The starting design was a 112-residue nanobody set against a DUF559 domain-containing protein, mainly along one helix and a neighbouring strand. All structures and binding effects described here were predicted by a model, and none was measured in an experiment.

Target sequence: MAHSNINPKTRTRAQTLRRELTKAEQEMWDLLRDFRPRGARFRRETPIGPYIADFAWLSAKIIIEVDGHSHETNDGRRHDKQRDAWLRSQGFKVLRFDNDQVLDNSDYIFITLEAAISRFLKSEGATP

Starting nanobody: EVQLVESGGGLVQAGGSLRLSCVASGIIDDDDAIAWYRQPPGNERDWVATIYKQLRAYADSVKGRFTVSRDNAKNTLYLQMNSLEPEDTATYYCWDFFDEIWGQGTLVTVSS

In silico complex, binder last:
């Protein structure tokens, strides 16, 4: 829907979720903001079907997920696989990073983001 | 559909070198993003290196020892592995980022 009249309860939940971003999610958000001048339009905590994506650029169908490994054992991995499979069935490209990768391996994050974002920006320039 | 085939794995002593190859069945060029991953025995698959256009990125554990490269005329990517350590023992996979296709893997064993 083009209208985004958010009631006060929904706005408060969104504010709470944004304030509780982990250090790794904050680092990712900062990196994603560096792509905004090039046309990237990521939003935080984006609802998509039954899930809330950490970061999503809906028109490009790109989702970025930042995971904590410490509490996600076998059950968390199964949920992540089911979630990713569903999102991919809807046409999304899902980029999943561990907290450690985001905090400690900026080269991996940058080259991965560069590839995904550049591919879409080239195709957007060629289509209405 | 692109198929990826890794080769060049084997047994090597610590301090040695190996060059892995990843041959693509389709045409690859600079706009393709290809990565190397490795899966140590009993562990999850870990990222090693990525090549995309002029960009190359490496996991901290392999920086300075591994070099990723591409020969588009041969539809082949390479992973040059120098100064190998026992902790580098793993099955090495190449991964096509856009098509989301894995190769079958090549085993590298580094003995002390």
């Amino acid at each position: 829907m083009a209208h985004s009249n958010i009631n006060p309860k929904t706005r408060t939940r969104a504010q709470t979720l944004r304030r509780e971003l982990t250090k790794a999610e904050q680092e990712m958000w900062d990196l994603l903001r560096d792509f905004r001048p090039r046309g990237a339009r990521f939003r935080r905590e984006t609802p998509i079907g039954p899930y809330i994506a950490d970061f999503a650029w809906l028109s490009a169908k790109i989702i970025i997920e930042v995971d904590g490994h410490s509490h996600e054992t076998n059950d968390g991995r199964r949920h992540d696989k089911q979630r990713d499979a569903w999102l991919r069935s809807q046409g999304f490209k899902v980029l999943r990073f561990d907290n450690d990768q985001v905090l400690d391996n900026s080269d991996y994050i940058f080259i991965t983001l560069e590839a995904a974002i550049s591919r879409f920006l080239k195709s957007e320039g060629a289509t209405p | 559909e692109v198929q990826l085939v890794e080769s060049g794995g084997g047994l090597v002593q610590a301090g040695g070198s190996l060059r892995l190859s990843c041959v693509a069945s389709g045409i690859i060029d600079d706009d393709d993003a290809i990565a190397w991953y490795r899966q140590p025995p009993g562990n999850e698959r870990d990222w090693v290196a990525t090549i995309y256009k002029q960009l190359r990125a490496y996991a901290d554990s392999v920086k300075g020892r591994f070099t990723v490269s591409r020969d588009n005329a041969k539809n082949t990517l390479y992973l040059q592995m120098n100064s190998l350590e026992p902790e580098d023992t793993a099955t090495y996979y190449c991964w096509d980022f856009f098509d989301e296709i894995w190769g079958q893997g090549t085993l590298v064993t580094v003995s002390s």

Residues are numbered sequentially along each chain, not by an antibody scheme. The binder's CDR2 residues T50, Y52, L55 and A57 gathered around target I111, while framework W47 lay against target N105 and Y108. In CDR3, F97 made a backbone hydrogen bond to target K93 and packed between strand and helix, and F98 rested on target A115 and R119. Salt bridges joined binder D31 to target K122, binder K63 to target D107, and binder E100 to target R88 and K93.

## Candidate 1: T50I

The CDR2 replacement T50I was predicted to boost binding, and this candidate became the incumbent, the best design so far and the base for further changes. Threonine had touched target I111, whereas isoleucine reached Y108 as well. Exchanging a hydroxyl for a larger hydrocarbon branch probably suited these hydrophobic neighbours. Elsewhere, binder Y37 gained a hydrogen bond to target Y108, while binder A57 lost target I111 and binder K63 lost its salt bridge.

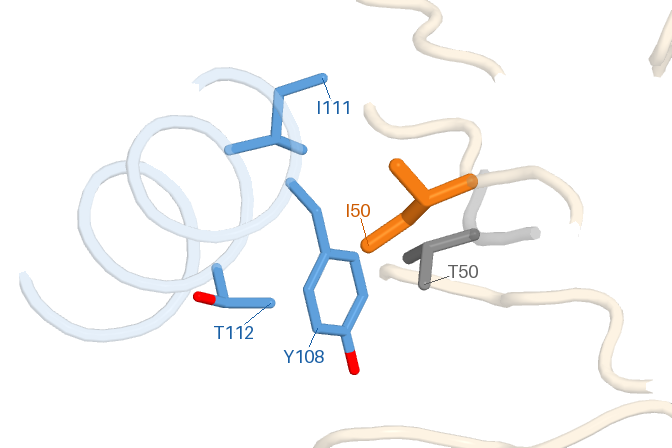
T50I is shown with the old side chain in gray, the new one in orange, and target Y108, I111 and T112 in blue. In every panel, a dashed line is a polar contact in that particular model; only those that persist from model to model count as bonds in the text.

## Candidate 2: I50L

With I50L the modelled interaction got weaker, so isoleucine stayed. Leucine met the same target residues, Y108 and I111, and the contacts alone did not explain the drop. The two side chains are isomers that branch at different carbons, which suggested that shape mattered here.

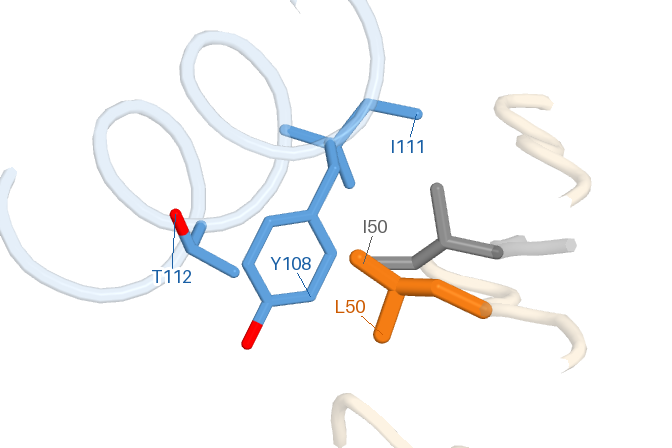
I50L is shown beside target Y108, I111 and T112.

## Candidate 3: A57K

A57K, in CDR2, made the design far less likely to bind, by the model, and was dropped. Alanine had rested on target D107. Lysine touched both D107 and I111, but formed no salt bridge with the aspartate. A long, charged side chain may have been costly to fit so close to the helix.

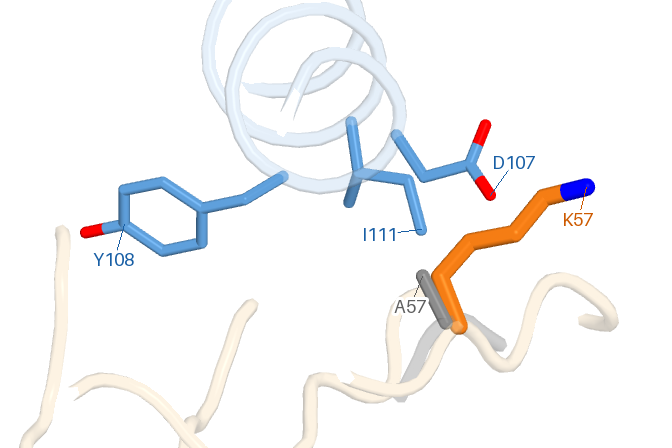
A57K is shown with target D107, Y108 and I111.

## Candidate 4: I50L and F98D

Combining I50L with F98D ranked far lower than the incumbent. Binder I50 had covered target Y108 and I111, and F98 had covered target A115, A116 and R119, but the model could not place the new candidate reliably. I50L had already been unfavorable alone. A carboxylate facing the target's alanines might have added to the cost, though no dependable contacts supported that reading.

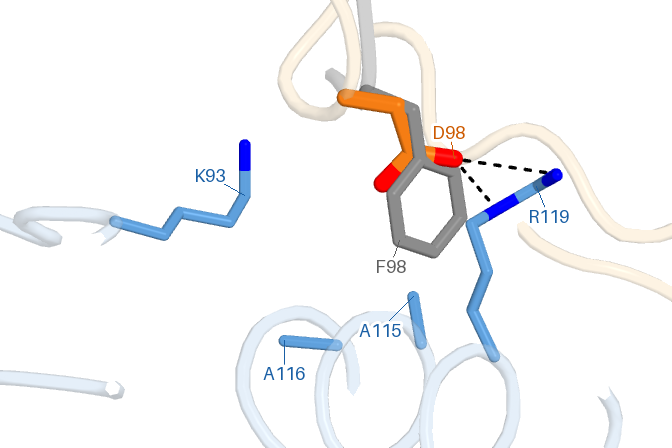
F98D is shown with target K93, A115, A116 and R119.

## Candidate 5: A57G and F97V

The pair A57G and F97V strengthened the modelled interaction, and both were carried forward. G57 only grazed target D107 and I111. V97 brushed target Y108 and T112, giving up the phenylalanine's packing on L95, A115 and A116 and its backbone hydrogen bond to K93.

In the new incumbent, binder F98 made the backbone bond to target K93 and reached L95. Binder Y37 gained a hydrogen bond to target Q101, and binder W47 and K63 engaged target D107, although binder E100 lost its salt bridge to K93. Smaller side chains may have let the nanobody settle differently, but neither replacement could be credited alone.

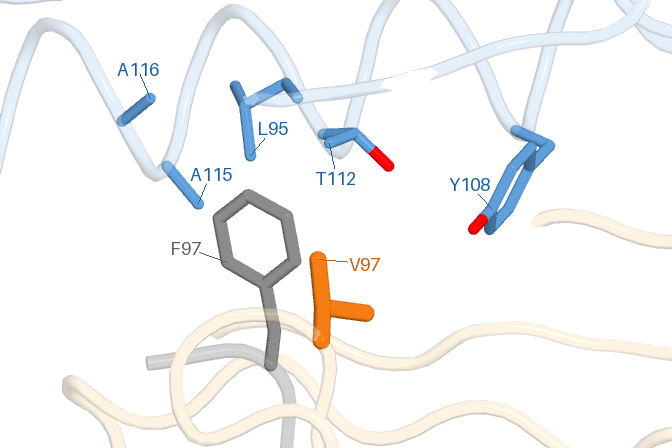
F97V is shown among target L95, Y108, T112, A115 and A116.

## Candidate 6: Y52I and F98W

Y52I together with F98W was predicted to diminish binding sharply, and the incumbent stood. At binder position 52, contact with target E114 gave way to contact with I111, while A115 was retained. W98 kept the backbone bond to target K93 but lost L95 and A115. A new salt bridge from binder D29 to target K122 did not compensate. The missing tyrosine, the bulkier indole or both could have been responsible.

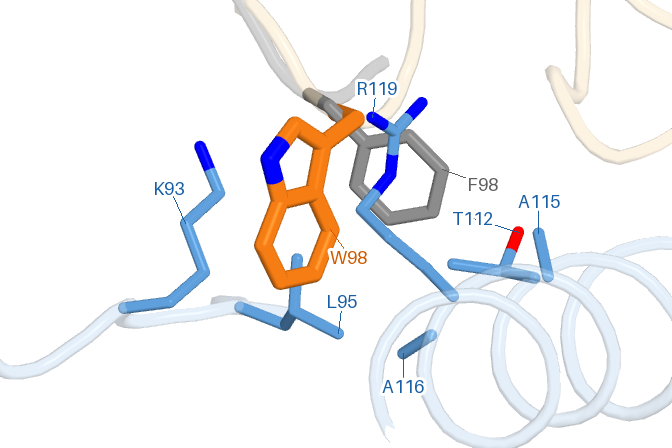
F98W is shown with target K93, L95, T112, A115, A116 and R119.

## Candidate 7: R56K

R56K left predicted binding about the same and was not adopted. This CDR2 arginine had only skimmed target D107 and I111, and lysine skimmed I111 alone. Keeping the positive charge at so peripheral a position probably changed little that the target could sense.

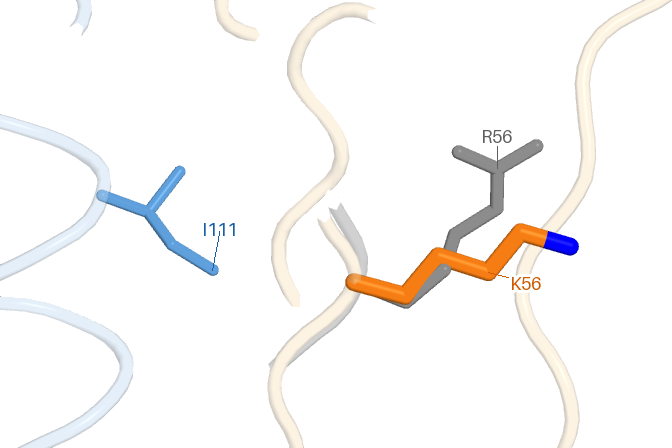
R56K is shown near target I111.

## Candidate 8: L55M

The L55M candidate ranked level with the incumbent, which kept its leucine. L55 had lain against target I111 and E114, and methionine held both while extending to F110. Either nonpolar side chain seemed adequate, and the longer reach brought no evident benefit.

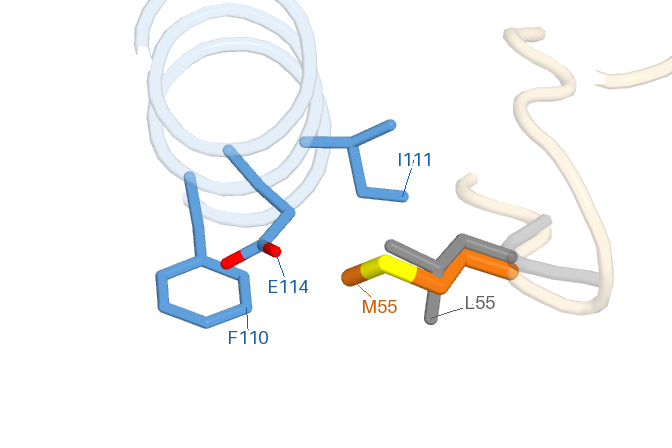
L55M is shown against target F110, I111 and E114.

## Candidate 9: F98R

By the model, F98R made the design about as likely to bind as before, and it was not kept. Arginine preserved the backbone bond to target K93 and the packing on R119, but lost L95, A115 and A116 and brought a like charge near R119. Binder K63 also lost its salt bridge to target D107. The contacts did not explain this tolerance, though the backbone bond, which needs no particular side chain, may have helped.

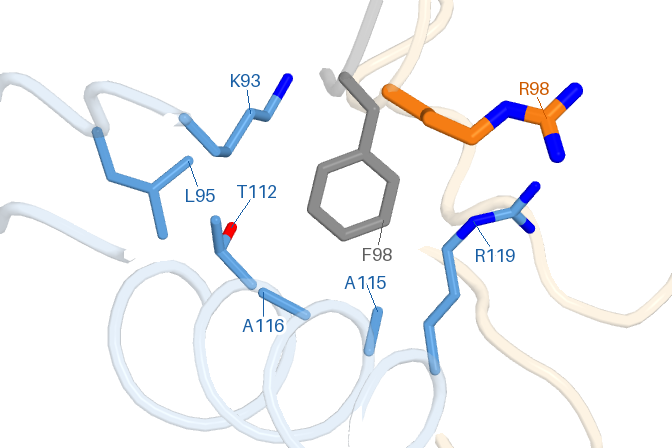
F98R is shown with target K93, L95, T112, A115, A116 and R119.

## Candidate 10: G57V and F98Q

The modelled interaction got much weaker with G57V and F98Q, and neither was retained. Valine pressed on target D107, Y108 and I111, where glycine had made little contact. Q98 kept the bond to target K93 and added hydrogen bonds to R119 and the A115 backbone, but lost L95 and A116.

Binder D99 gained a salt bridge to target R119, and binder E100 a hydrogen bond to the target V94 backbone. Meanwhile binder Y37, W47 and L55 lost contact with target Q101, D107 and E114, respectively. Bulk at position 57 may have displaced that side of the nanobody, consistent with the poor result for A57K, but the two replacements were not separated.

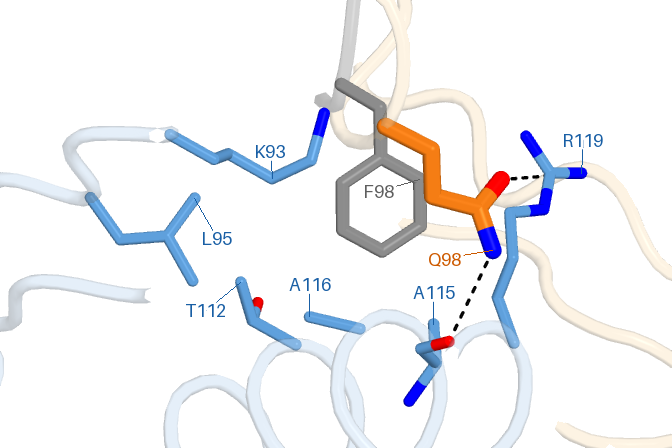
F98Q is shown among target K93, L95, T112, A115, A116 and R119.

## Candidate 11: R56F

R56F had no appreciable effect on predicted binding, so arginine remained. Phenylalanine made only glancing contact with target I111 and lost the faint one with D107. Since an aromatic ring served as well as either basic side chain, position 56 appeared to contribute little.

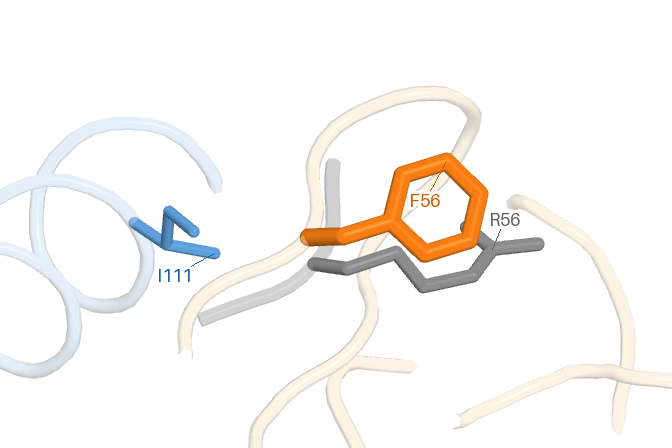
R56F is shown near target I111.

## Candidate 12: I50V

I50V ranked lower, and the incumbent was unchanged. Valine still touched target Y108 and I111. It shares isoleucine's branching but is one carbon shorter, so it probably filled the space less completely. Taken with threonine and leucine, this suggested a preference for both the length and the shape of isoleucine.

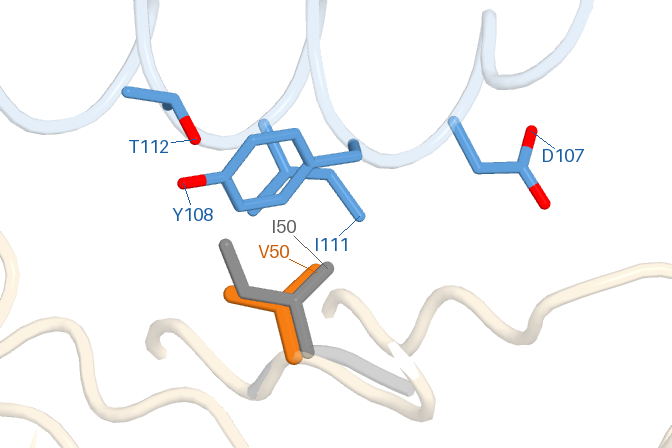
I50V is shown with target D107, Y108, I111 and T112.

## Candidate 13: I50V and G57F

A design carrying I50V and G57F was much less likely to bind, by the model, and was set aside. Its placement was too uncertain to show what became of the packing on target Y108 and I111. Valine had already been unfavorable alone, and a phenyl ring in place of glycine plausibly added crowding near target D107.

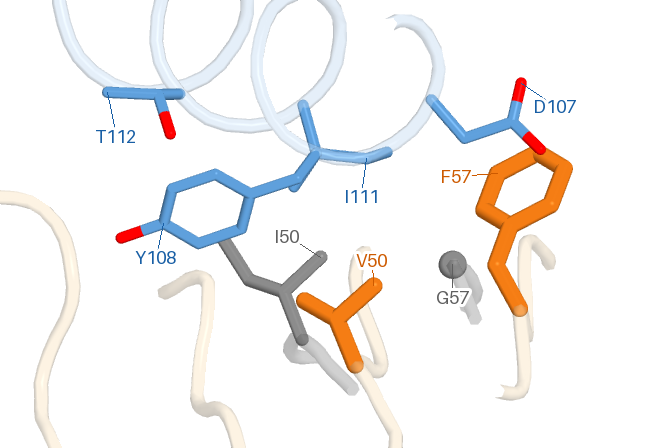
I50V and G57F are shown with target D107, Y108, I111 and T112.

## Candidate 14: F98L

F98L was predicted to boost binding and gave the new incumbent. Leucine kept the backbone bond to target K93 and the packing on A115, A116 and R119, releasing L95. Binder V97 now sat firmly on target T112, and binder D99 formed a salt bridge with target R119, while binder W47 and K63 lost target D107. A more compact hydrophobic side chain may have let CDR3 fit the helix better.

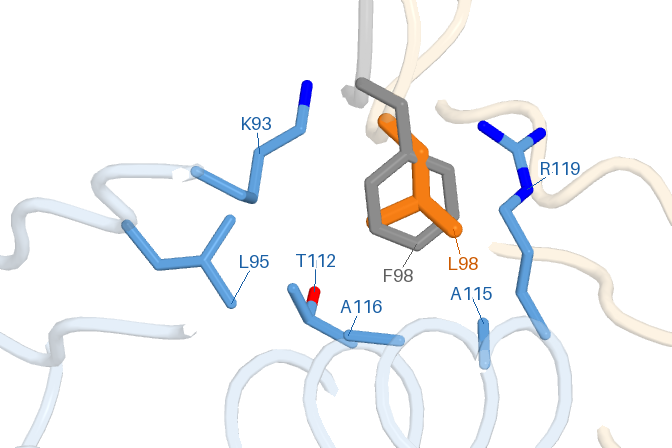
F98L is shown with target K93, L95, T112, A115, A116 and R119.

## Candidate 15: Y52V and G57Y

Y52V with G57Y ranked far lower, leaving the incumbent in place. Binder Y52 had spanned target I111, E114 and A115, but no trustworthy arrangement emerged for the new complex. The candidate removed a ring from a well-packed position and added one where glycine had lain close to the helix. Either change could have disrupted the fit.

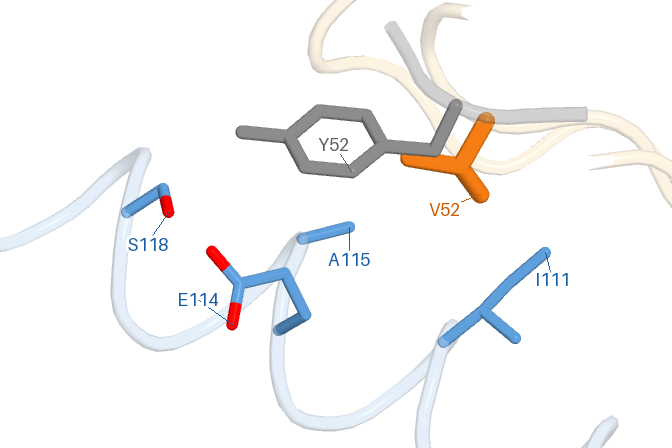
Y52V is shown beside target I111, E114, A115 and S118.

## Candidate 16: V97T

The modelled interaction was essentially unchanged by V97T, and valine stayed. Packing at this position moved from target T112 to Y108, and binder W95 gained a hydrogen bond to that tyrosine. Threonine resembles valine in size and branching, which may be why its hydroxyl was tolerated.

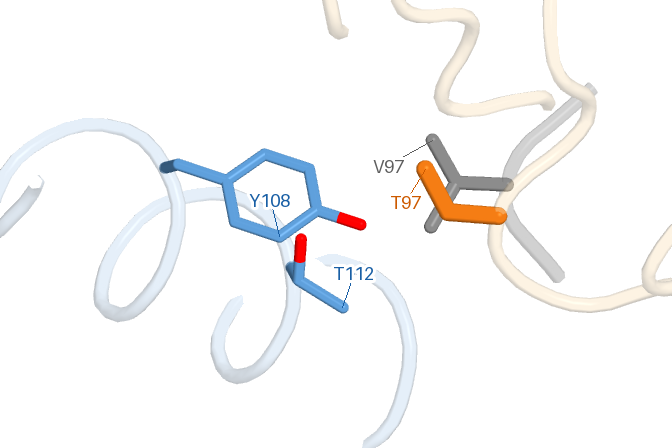
V97T is shown with target Y108 and T112.

## Candidate 17: Y52N and L55M

Together, Y52N and L55M were predicted to diminish binding and were not carried forward. N52 retained target I111 but lost E114 and A115, while M55 touched target F110 and I111 and also lost E114. Binder D29 gained a salt bridge to target K122. Because L55M had been neutral in an earlier incumbent, the loss of the tyrosine's broad surface was the likelier cause.

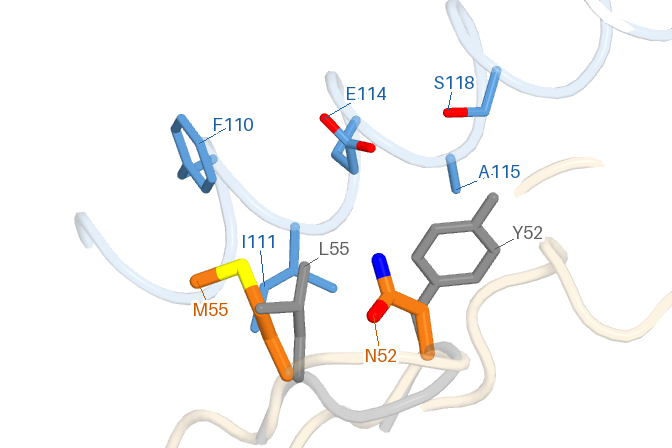
Y52N and L55M are shown with target F110, I111, E114, A115 and S118.

## Candidate 18: Y52Q and L98T

With Y52Q and L98T the modelled interaction became far weaker, and the incumbent held. Q52 touched only target A115, losing I111 and E114. T98 kept the backbone bond to target K93 and contact with R119, but no longer covered A115 and A116. Thinner packing along the helix was a plausible reason, though the share of each replacement was unknown.

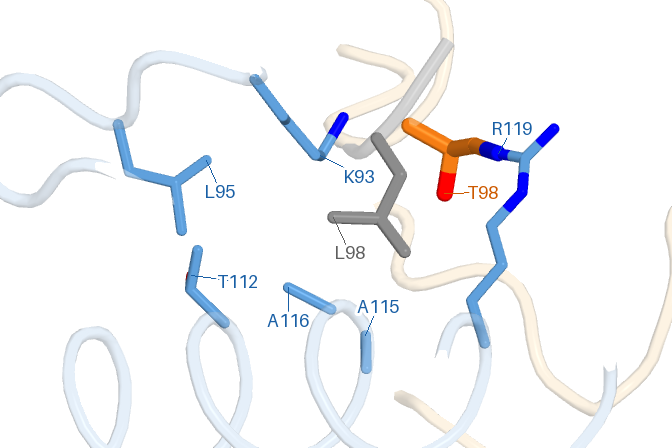
L98T is shown among target K93, L95, T112, A115, A116 and R119.

## The final design and the target's preferences

The best design was candidate 14, which carried T50I, A57G, F97V and F98L. It ranked far higher than the start, and its interface was predicted with confidence.

Final nanobody: EVQLVESGGGLVQAGGSLRLSCVASGIIDDDDAIAWYRQPPGNERDWVAIIYKQLRGYADSVKGRFTVSRDNAKNTLYLQMNSLEPEDTATYYCWDVLDEIWGQGTLVTVSS

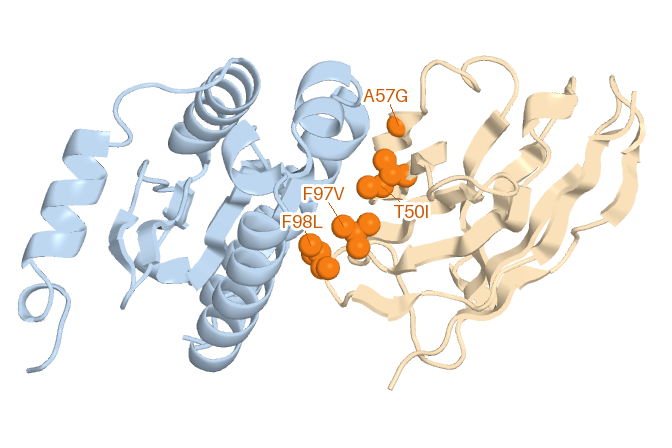
The whole final complex is shown with the target in pale blue, the binder in pale orange, and the side chains that differ from the start as orange spheres.

The predictions favored a closely fitted, largely nonpolar surface over the target helix from Y108 to R119. At binder position 50, isoleucine suited the patch at target Y108 and I111 better than threonine, leucine or valine. Tyrosine at 52 covered target I111, E114 and A115, and every candidate that replaced it ranked lower, although each carried a second change. At 98, leucine did best, lying on target A115, A116 and R119 with a backbone bond to K93, while phenylalanine and arginine were about equal behind it.

Small residues were favored as a pair at binder positions 57 and 97, with glycine at the first and valine or threonine at the second. Position 55 accepted leucine or methionine, and 56 was indifferent to the replacements tried. Around this core, framework Y37 and W47 held target Y108, and acidic binder residues met basic target ones: D31 with K122, D32 and D99 with R119, and E100 with R88.

The predictions argued against anything larger than alanine at 57 and against giving up I50 or Y52. Aspartate, tryptophan, glutamine and threonine at 98 were also suspect, though they appeared only in paired replacements. Added hydrogen bonds or salt bridges did not rescue predicted binding in candidates that lost packing along the helix at Y52 or L55.